Scientist: The target is an antitoxin VbhA domain-containing protein from Alphaproteobacteria: MTGRQRRKEVFEAARDKAEALGLKFEDDDTYLSAVERWVDGEISAAELRAEYQRLIEEREKERRIQRFVRHCLRSDA

The starting antibody Fv, numbered sequentially along each chain, is: VH: QVQLQESGPGLVKPSETLSLTCTVSGFDISTAVLHWVRQAPGKGLEWLGVINVGGSPRYNTPFTSRLTISVDTSKNQFSLKLSSVTAADTAVYYCARSHYQAFDHWGQGTLVTVSS VL: EIVLTQSPDFQSVTPKEKVTITCRASQSIGSDLHWYQQKPDQSPKLLIKHASTLQSGIPSRFSGSGSGTDFTLTINSLEAEDAATYYCQQYDSELPTFGQGTKLEIK

Predicted structure:
């Protein structure tokens, strides 16, 4: 079994487990491209984790901005 | 929006090198997985190779001695060179992007004819 | 190399009927099978990814099923604009391959 096939099986098992639990598995385009690069052996597991962490951080920033804007709109009312 | 567009000469002489460029926009080329696929007239689709930007290209077995895929991130371009062409290399050439093993965006294709 | 064999090669069908196209892999590929539509003089367009996931912007009359070696693309109420050639594709191995294509014509 090649390294590519092993990493592919790891990712797909994680996806299948999430779906079996009724959870939404990550479908962001940039993340899925990073997964493909990791499966192909072009980036490390640490690099893939770093990419996902950046995605999480950007989502947290966006949620904070949206909460702030929503708060300001209610305060103006 | 994601766009890919092939360009290059439509006519190439036998034994010469076929050279094409795909110009991309609407996504970060530096994190992309990019492919070349061709289709001979009236025939099916044939995968040629892939490049992960910053990584090594991988080629379909019959092409390993003739095919070079490269990327220039500063120009948002990746390229195909196929050496020693014959009439069997006459095809429409597509560039495409993949997201986890499916080709979700394709260029319009460019016909390359190999003829003396 | 994983060979994908589509069936039928050609089918002439009546609008509003159900159409089924099959793709058989020479070895198990799990759910790593994708379907494309190609109209004359156009590039392929992704319809179904990972056997059964509908690509964004694709009409719900298209669906996919199967796993392992046997896969099916279904068009539940055929429309005239669906006249095209359909391809399956796998990327379970390091060498992606396509089926030979299935051409649909509308009567």
């Amino acid at each position: 079994m090649t390294g590519r096939q092993r990493r592919k099986e790891v990712f797909e098992a994680a996806r299948d487990k999430a779906e079996a639990l009724g959870l939404k598995f990550e479908d962001d385009d940039t993340y899925l491209s990073a997964v493909e690069r990791w499966v192909d052996g072009e980036i490390s597991a640490a690099e893939l984790r770093a990419e996902y962490q950046r995605l999480i951080e950007e989502r947290e920033k966006e949620r904070r901005i949206q909460r702030f804007v929503r708060h300001c709109l209610r305060s103006d009312a | 929006q994601v766009q890919l567009q092939e360009s290059g000469p439509g006519l190439v002489k036998p034994s010469e090198t076929l050279s094409l460029t795909c110009t991309v926009s609407g996504f970060d080329i530096s994190t992309a997985v990019l492919h070349w696929v061709r289709q001979a007239p009236g025939k099916g689709l044939e995968w040629l190779g892939v490049i992960n930007v910053g990584g090594s290209p991988r080629y379909n077995t019959p092409f390993t001695s003739r095919l070079t895929i490269s990327v220039d991130t500063s120009k948002n371009q990746f390229s195909l060179k196929l050496s020693s062409v014959t009439a069997a290399d006459t095809a429409v050439y597509y560039c495409a992007r993949s997201h986890y093993q499916a080709f979700d965006h394709w260029g319009q294709g460019t016909l390359v004819t190999v003829s003396s | 190399e994983i060979v994908l064999t589509q069936s039928p090669d050609f089918q002439s069908v009546t609008p509003k009927e159900k159409v089924t196209i099959t793709c058989r892999a020479s070895q198990s590929i799990g759910s790593d099978l994708h379907w494309y539509q190609q109209k004359p003089d156009q590039s392929p367009k992704l319809l179904i990814k990972h056997a059964s996931t509908l690509q964004s912007g694709i009409p719900s009359r298209f669906s996919g099923s199967g796993s392992g070696t046997d896969f099916t693309l279904t068009i539940n109420s055929l429309e005239a604009e669906d006249a095209a050639t359909y391809y399956c594709q796998q990327y379970d191995s390091e060498l992606p391959t396509f089926g030979q294509g299935t051409k649909l014509e509308i009567k």

What does the site look like?

Colleague: It is mostly helical, with target Phe11, Leu32, Val35 and Val39 lying among charged residues such as Arg4, Lys8, Glu12, Asp29, Glu36 and Arg37. All three heavy-chain CDR loops meet it, along with light-chain CDR-L1 and CDR-L3. Every structure and binding effect here is computed, not measured.

Scientist: What do heavy-chain p.Arg97Tyr and light-chain p.Ser31Tyr do?

Colleague: Predicted binding is about unchanged, so the starting design stays. The original residues only graze target Asp29 and Arg15, respectively, and the mutant's pose is too uncertain to interpret.

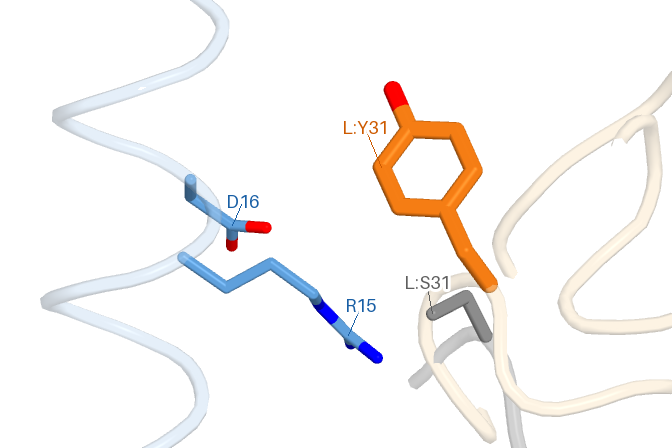
Light-chain p.Ser31Tyr is shown near target Arg15 and Asp16, with the old side chain gray, the new one orange and target residues blue. In every panel, a dashed line is a polar contact in that particular model; the description keeps to bonds found in a majority of the models.

Scientist: And heavy-chain p.Asn52Gly with p.His99Asn?

Colleague: This mutant ranks better and becomes the best design so far. In CDR-H2, Gly52 gives up a hydrogen bond to target Asp40. In CDR-H3, Asn99 trades histidine's bond to target Ser33 for one to Asp29 and rests against Leu32. Smaller residues may let the loops settle better, but neither replacement is tested alone.

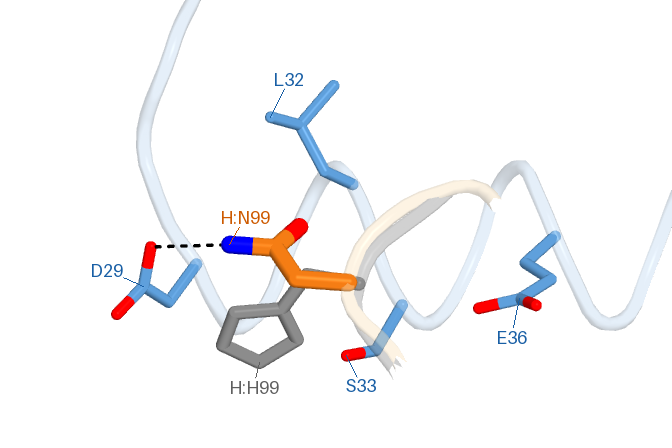
Heavy-chain p.His99Asn appears with target Asp29, Leu32, Ser33 and Glu36.

Scientist: On that background, what about heavy-chain p.Tyr100Glu?

Colleague: Predicted binding is greatly reduced, so tyrosine stays. This CDR-H3 ring lies against target Phe11, Glu12, Val35 and Glu36, and the residue hydrogen-bonds to both glutamates. The mutant has no reliable pose, but it probably suffers from losing the ring and bringing negative charge between two acids.

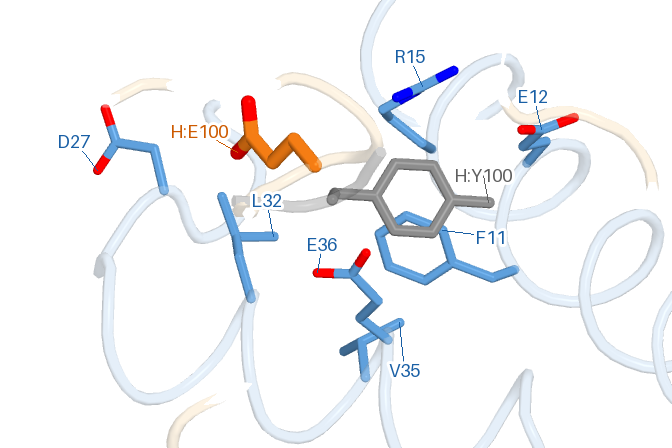
Heavy-chain p.Tyr100Glu is overlaid on the earlier pose beside target Phe11, Glu12, Val35 and Glu36.

Scientist: What happens with heavy-chain p.Gln101Phe?

Colleague: It is predicted to bind much more tightly and is carried forward. Like glutamine, Phe101 touches target Lys8 and makes a backbone hydrogen bond to Glu36, but it adds packing against Glu36 and Val39. The ring likely suits the valine and the nonpolar stems of the charged side chains.

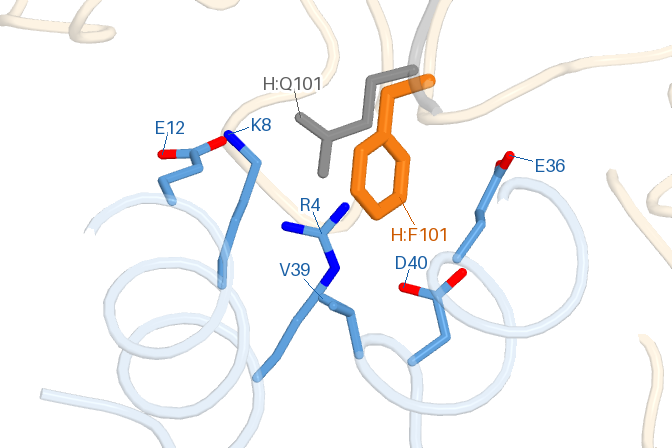
Heavy-chain p.Gln101Phe is shown among target Lys8, Glu36 and Val39.

Scientist: How about heavy-chain p.Ser30Arg and p.Val33Ser, in CDR-H1?

Colleague: The mutant ranks about the same, and neither is kept. Position 30 only brushes target Arg37 either way. Ser33 loses most of valine's contact with target Glu36 and Arg37, so that packing may be dispensable or offset elsewhere.

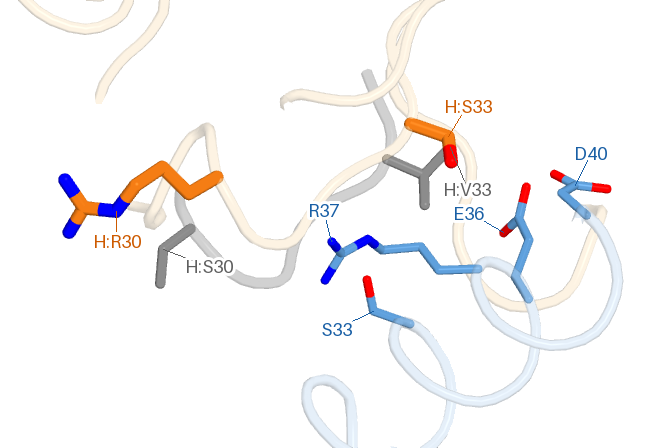
Heavy-chain p.Val33Ser and p.Ser30Arg appear with target Ser33, Glu36, Arg37 and Asp40.

Scientist: And light-chain p.Asp32Trp with p.Ser93Trp?

Colleague: The modelled interaction gets much weaker, so both are dropped. Trp93 preserves a backbone bond to target Arg4. Trp32 contacts target Lys8 and bonds to Glu12, but the salt bridge to Lys8 disappears, as does heavy-chain Tyr100's bond to Glu12. Added bulk seems a poor substitute for those polar pairings.

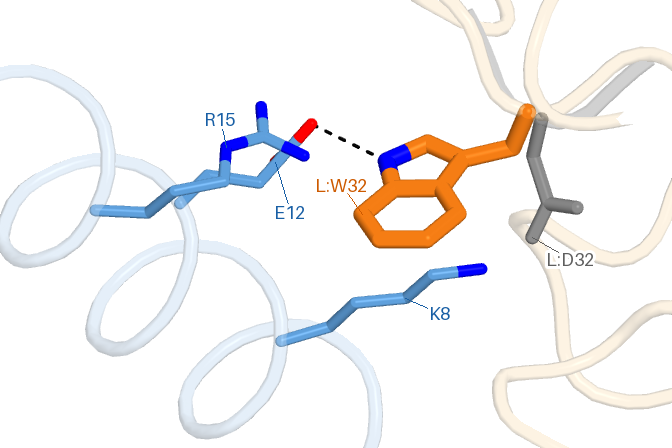
Light-chain p.Asp32Trp is shown beside target Lys8, Glu12 and Arg15.

Scientist: What about heavy-chain p.Val53Gly with p.Asn99Tyr?

Colleague: That ranks far worse and is set aside. Tyr99 adds contacts with target Asp29 and Leu32, but Gly53 loses a backbone bond to target Arg37. Heavy-chain Arg97 also loses its salt bridge to target Asp29, and heavy-chain Tyr100 its bond to target Glu12. A bulky ring or a flexible glycine may unsettle the loops.

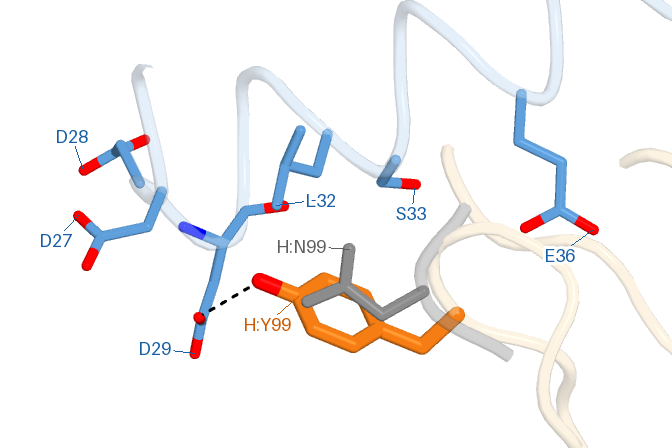
Heavy-chain p.Asn99Tyr appears near target Asp29, Leu32 and Ser33.

Scientist: And heavy-chain p.Ser30Gln alone?

Colleague: Predicted binding is essentially unchanged, so serine stays. A glancing contact with target Arg37 becomes a backbone hydrogen bond, which needs no particular side chain.

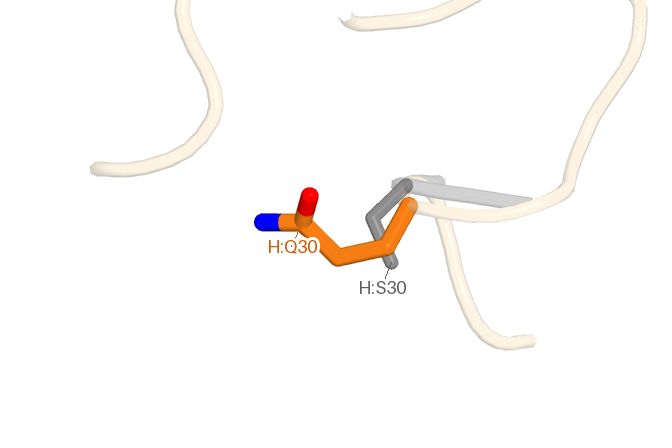
Heavy-chain p.Ser30Gln is shown with no target residue close enough to draw.

Scientist: What comes of heavy-chain p.Gly55Glu with p.Tyr100Asp?

Colleague: The mutant is predicted to bind far more weakly and is discarded. Gly55 skims target Arg37 and Glu42, whereas Tyr100 covers target Phe11 and Val35. The new contacts are uncertain, but the result echoes the earlier acid at position 100, and Glu55 may contribute.

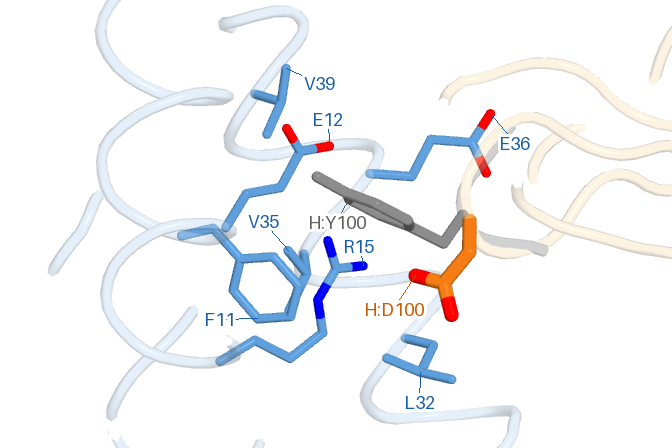
Heavy-chain p.Tyr100Asp is overlaid on the earlier pose near target Phe11, Glu12 and Val35.

Scientist: And heavy-chain p.Ser98Asp with p.Phe101Asp?

Colleague: Predicted binding drops sharply, so neither stays. Ser98 and Phe101 both hydrogen-bond to target Glu36. No dependable pose emerges, but two aspartates would plausibly repel that glutamate while sacrificing the ring's packing.

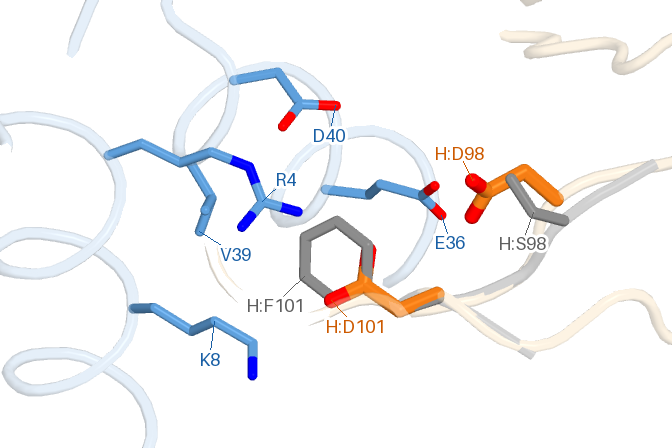
Heavy-chain p.Phe101Asp and p.Ser98Asp are overlaid on the earlier pose near target Lys8, Glu36 and Val39.

Scientist: How do heavy-chain p.Leu34Ile and light-chain p.Asp92Glu fare?

Colleague: They rank far worse and are left behind. Position 34 has no consistent target contact either way, and Glu92 keeps aspartate's backbone bond to target Arg4 and salt bridge to Lys8. The contacts do not explain this result.

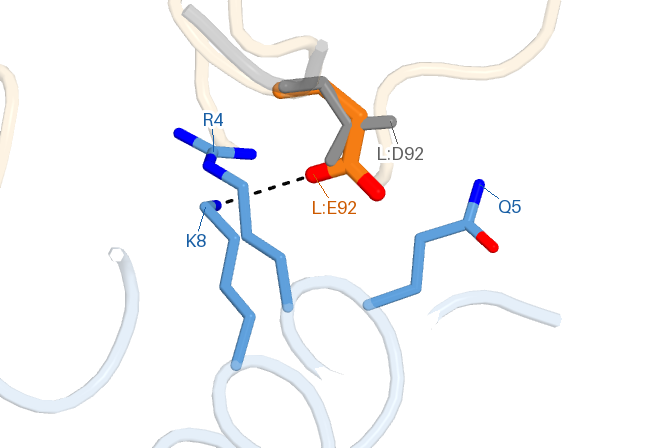
Light-chain p.Asp92Glu appears with target Arg4, Gln5 and Lys8.

Scientist: What about heavy-chain p.Thr31Val with p.Asn99Thr?

Colleague: The modelled interaction gets stronger, making this the best design so far. Val31 rests on target Thr30, as threonine does. Thr99 exchanges a hydrogen bond to target Asp29 for packing against Asp29 and Leu32. Nearby, heavy-chain Ser98 gains a backbone bond to target Ser33, and heavy-chain Phe101 reaches target Arg4. CDR-H3 may sit more snugly, though either replacement could be responsible.

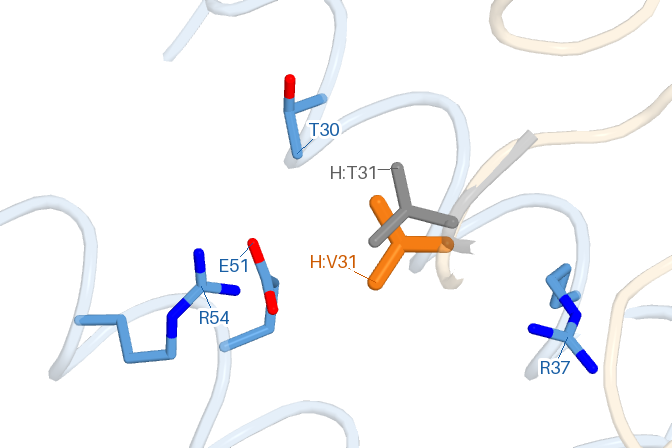
Heavy-chain p.Thr31Val is shown near target Thr30, Arg37, Glu51 and Arg54.

Scientist: From there, what do heavy-chain p.Tyr100Ile and p.Phe101Ser do?

Colleague: Predicted binding is much reduced, so both rings stay. Together they cover target Phe11, Val35 and Val39. The mutant cannot be placed reliably, but it adds no charge, suggesting that ring size and shape matter in themselves.

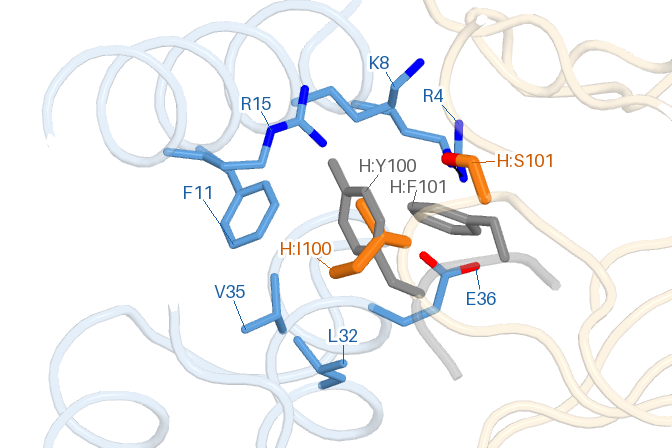
Heavy-chain p.Tyr100Ile and p.Phe101Ser appear with target Lys8, Phe11, Val35 and Glu36.

Scientist: And heavy-chain p.Gly52Glu with p.Val53Asp?

Colleague: This mutant ranks far worse and is not kept. Both acids form salt bridges with target Arg4, whereas the original residues lie by Arg37. CDR-H1 also loses contacts with target Thr30 and Arg37, suggesting a shifted pose that costs more than the bridges repay.

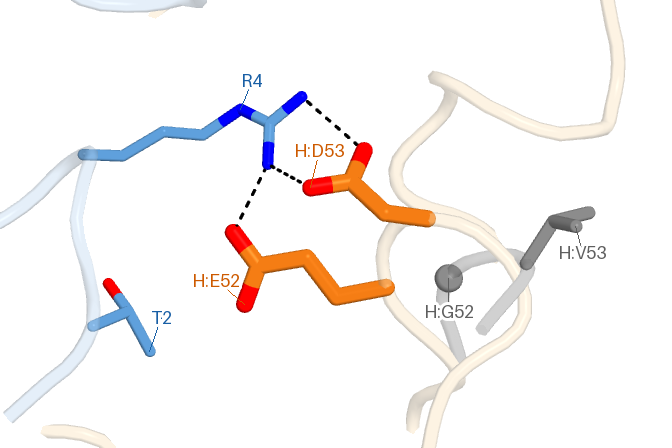
Heavy-chain p.Gly52Glu and p.Val53Asp appear near target Thr2 and Arg4, with the old binder overlaid on the new pose.

Scientist: What of heavy-chain p.Thr99Tyr with light-chain p.Glu94Tyr?

Colleague: The modelled interaction gets far weaker, and both are dropped. Thr99 fits against target Asp29 and Leu32, while Glu94 hardly reaches target Arg4. The new pose is unresolved, but tyrosine at 99 again accompanies a loss, perhaps through its bulk.

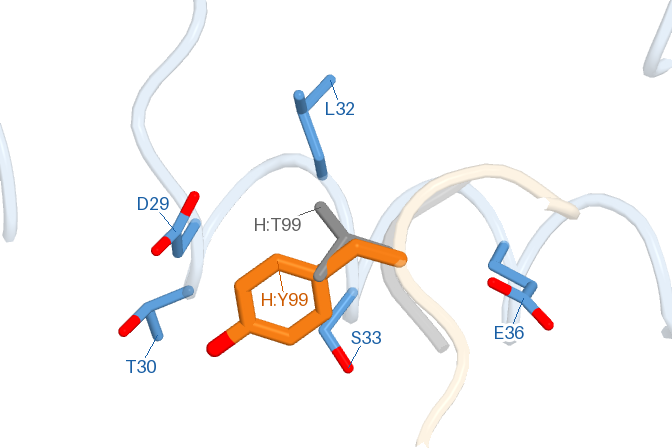
Heavy-chain p.Thr99Tyr is shown beside target Asp29, Leu32 and Ser33.

Scientist: And heavy-chain p.Ser56Asn with p.Ser98Glu?

Colleague: It is predicted to bind much more weakly, so both serines stay. Ser56 only grazes target Glu42, but Ser98 bonds to target Ser33 and Glu36. Repulsion from Glu36 would fit both acids tried at 98, although neither is isolated or yields a trustworthy pose.

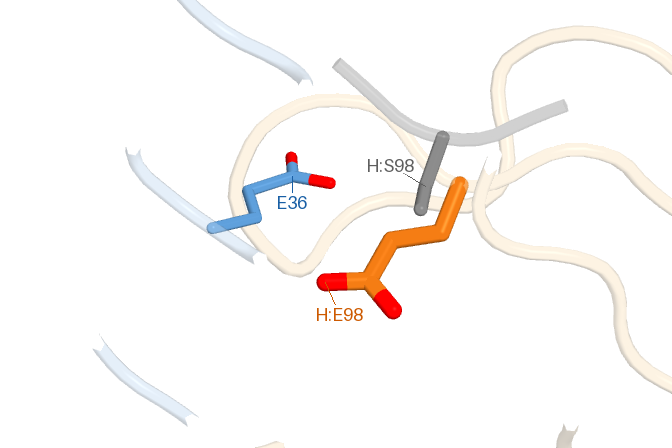
Heavy-chain p.Ser98Glu appears with target Glu36.

Scientist: Which design ranks highest overall?

Colleague: The one carrying heavy-chain p.Thr31Val, p.Asn52Gly, p.His99Thr and p.Gln101Phe. It ranks far better than the start and has a confidently predicted interface: VH: QVQLQESGPGLVKPSETLSLTCTVSGFDISVAVLHWVRQAPGKGLEWLGVIGVGGSPRYNTPFTSRLTISVDTSKNQFSLKLSSVTAADTAVYYCARSTYFAFDHWGQGTLVTVSS VL: EIVLTQSPDFQSVTPKEKVTITCRASQSIGSDLHWYQQKPDQSPKLLIKHASTLQSGIPSRFSGSGSGTDFTLTINSLEAEDAATYYCQQYDSELPTFGQGTKLEIK

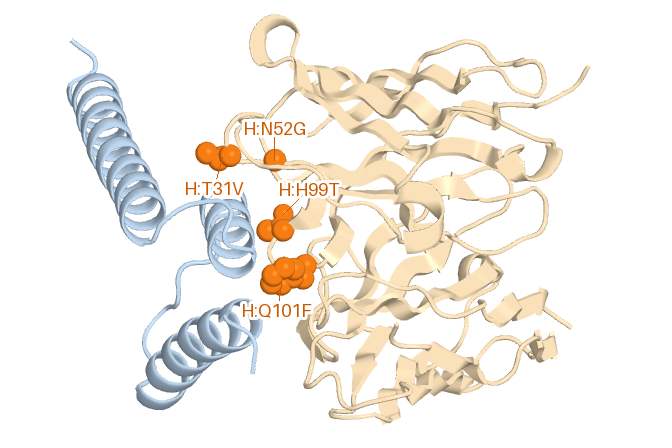
The final complex shows the target in pale blue and the binder in pale orange, with side chains that differ from the start as orange spheres.

Scientist: So what does this target want from a binder?

Colleague: The predictions favor aromatic rings at heavy-chain 100 and 101, covering target Phe11, Val35 and Val39 while their backbones bond to Glu36. Those preferences rest on single replacements. Paired replacements suggest compact residues nearby: serine at heavy-chain 98, threonine at 99 and glycine at 52. Heavy-chain 30 seems tolerant.

Around that core, the favored model pairs heavy-chain Arg58 and Arg97 with target Asp40 and Asp29, and light-chain Asp32 and Asp92 with target Lys8. The predictions argue against an acid at heavy-chain 100 and, less directly, against acids at 52, 53, 98 and 101, tyrosine at 99, and trading a light-chain salt bridge for bulk.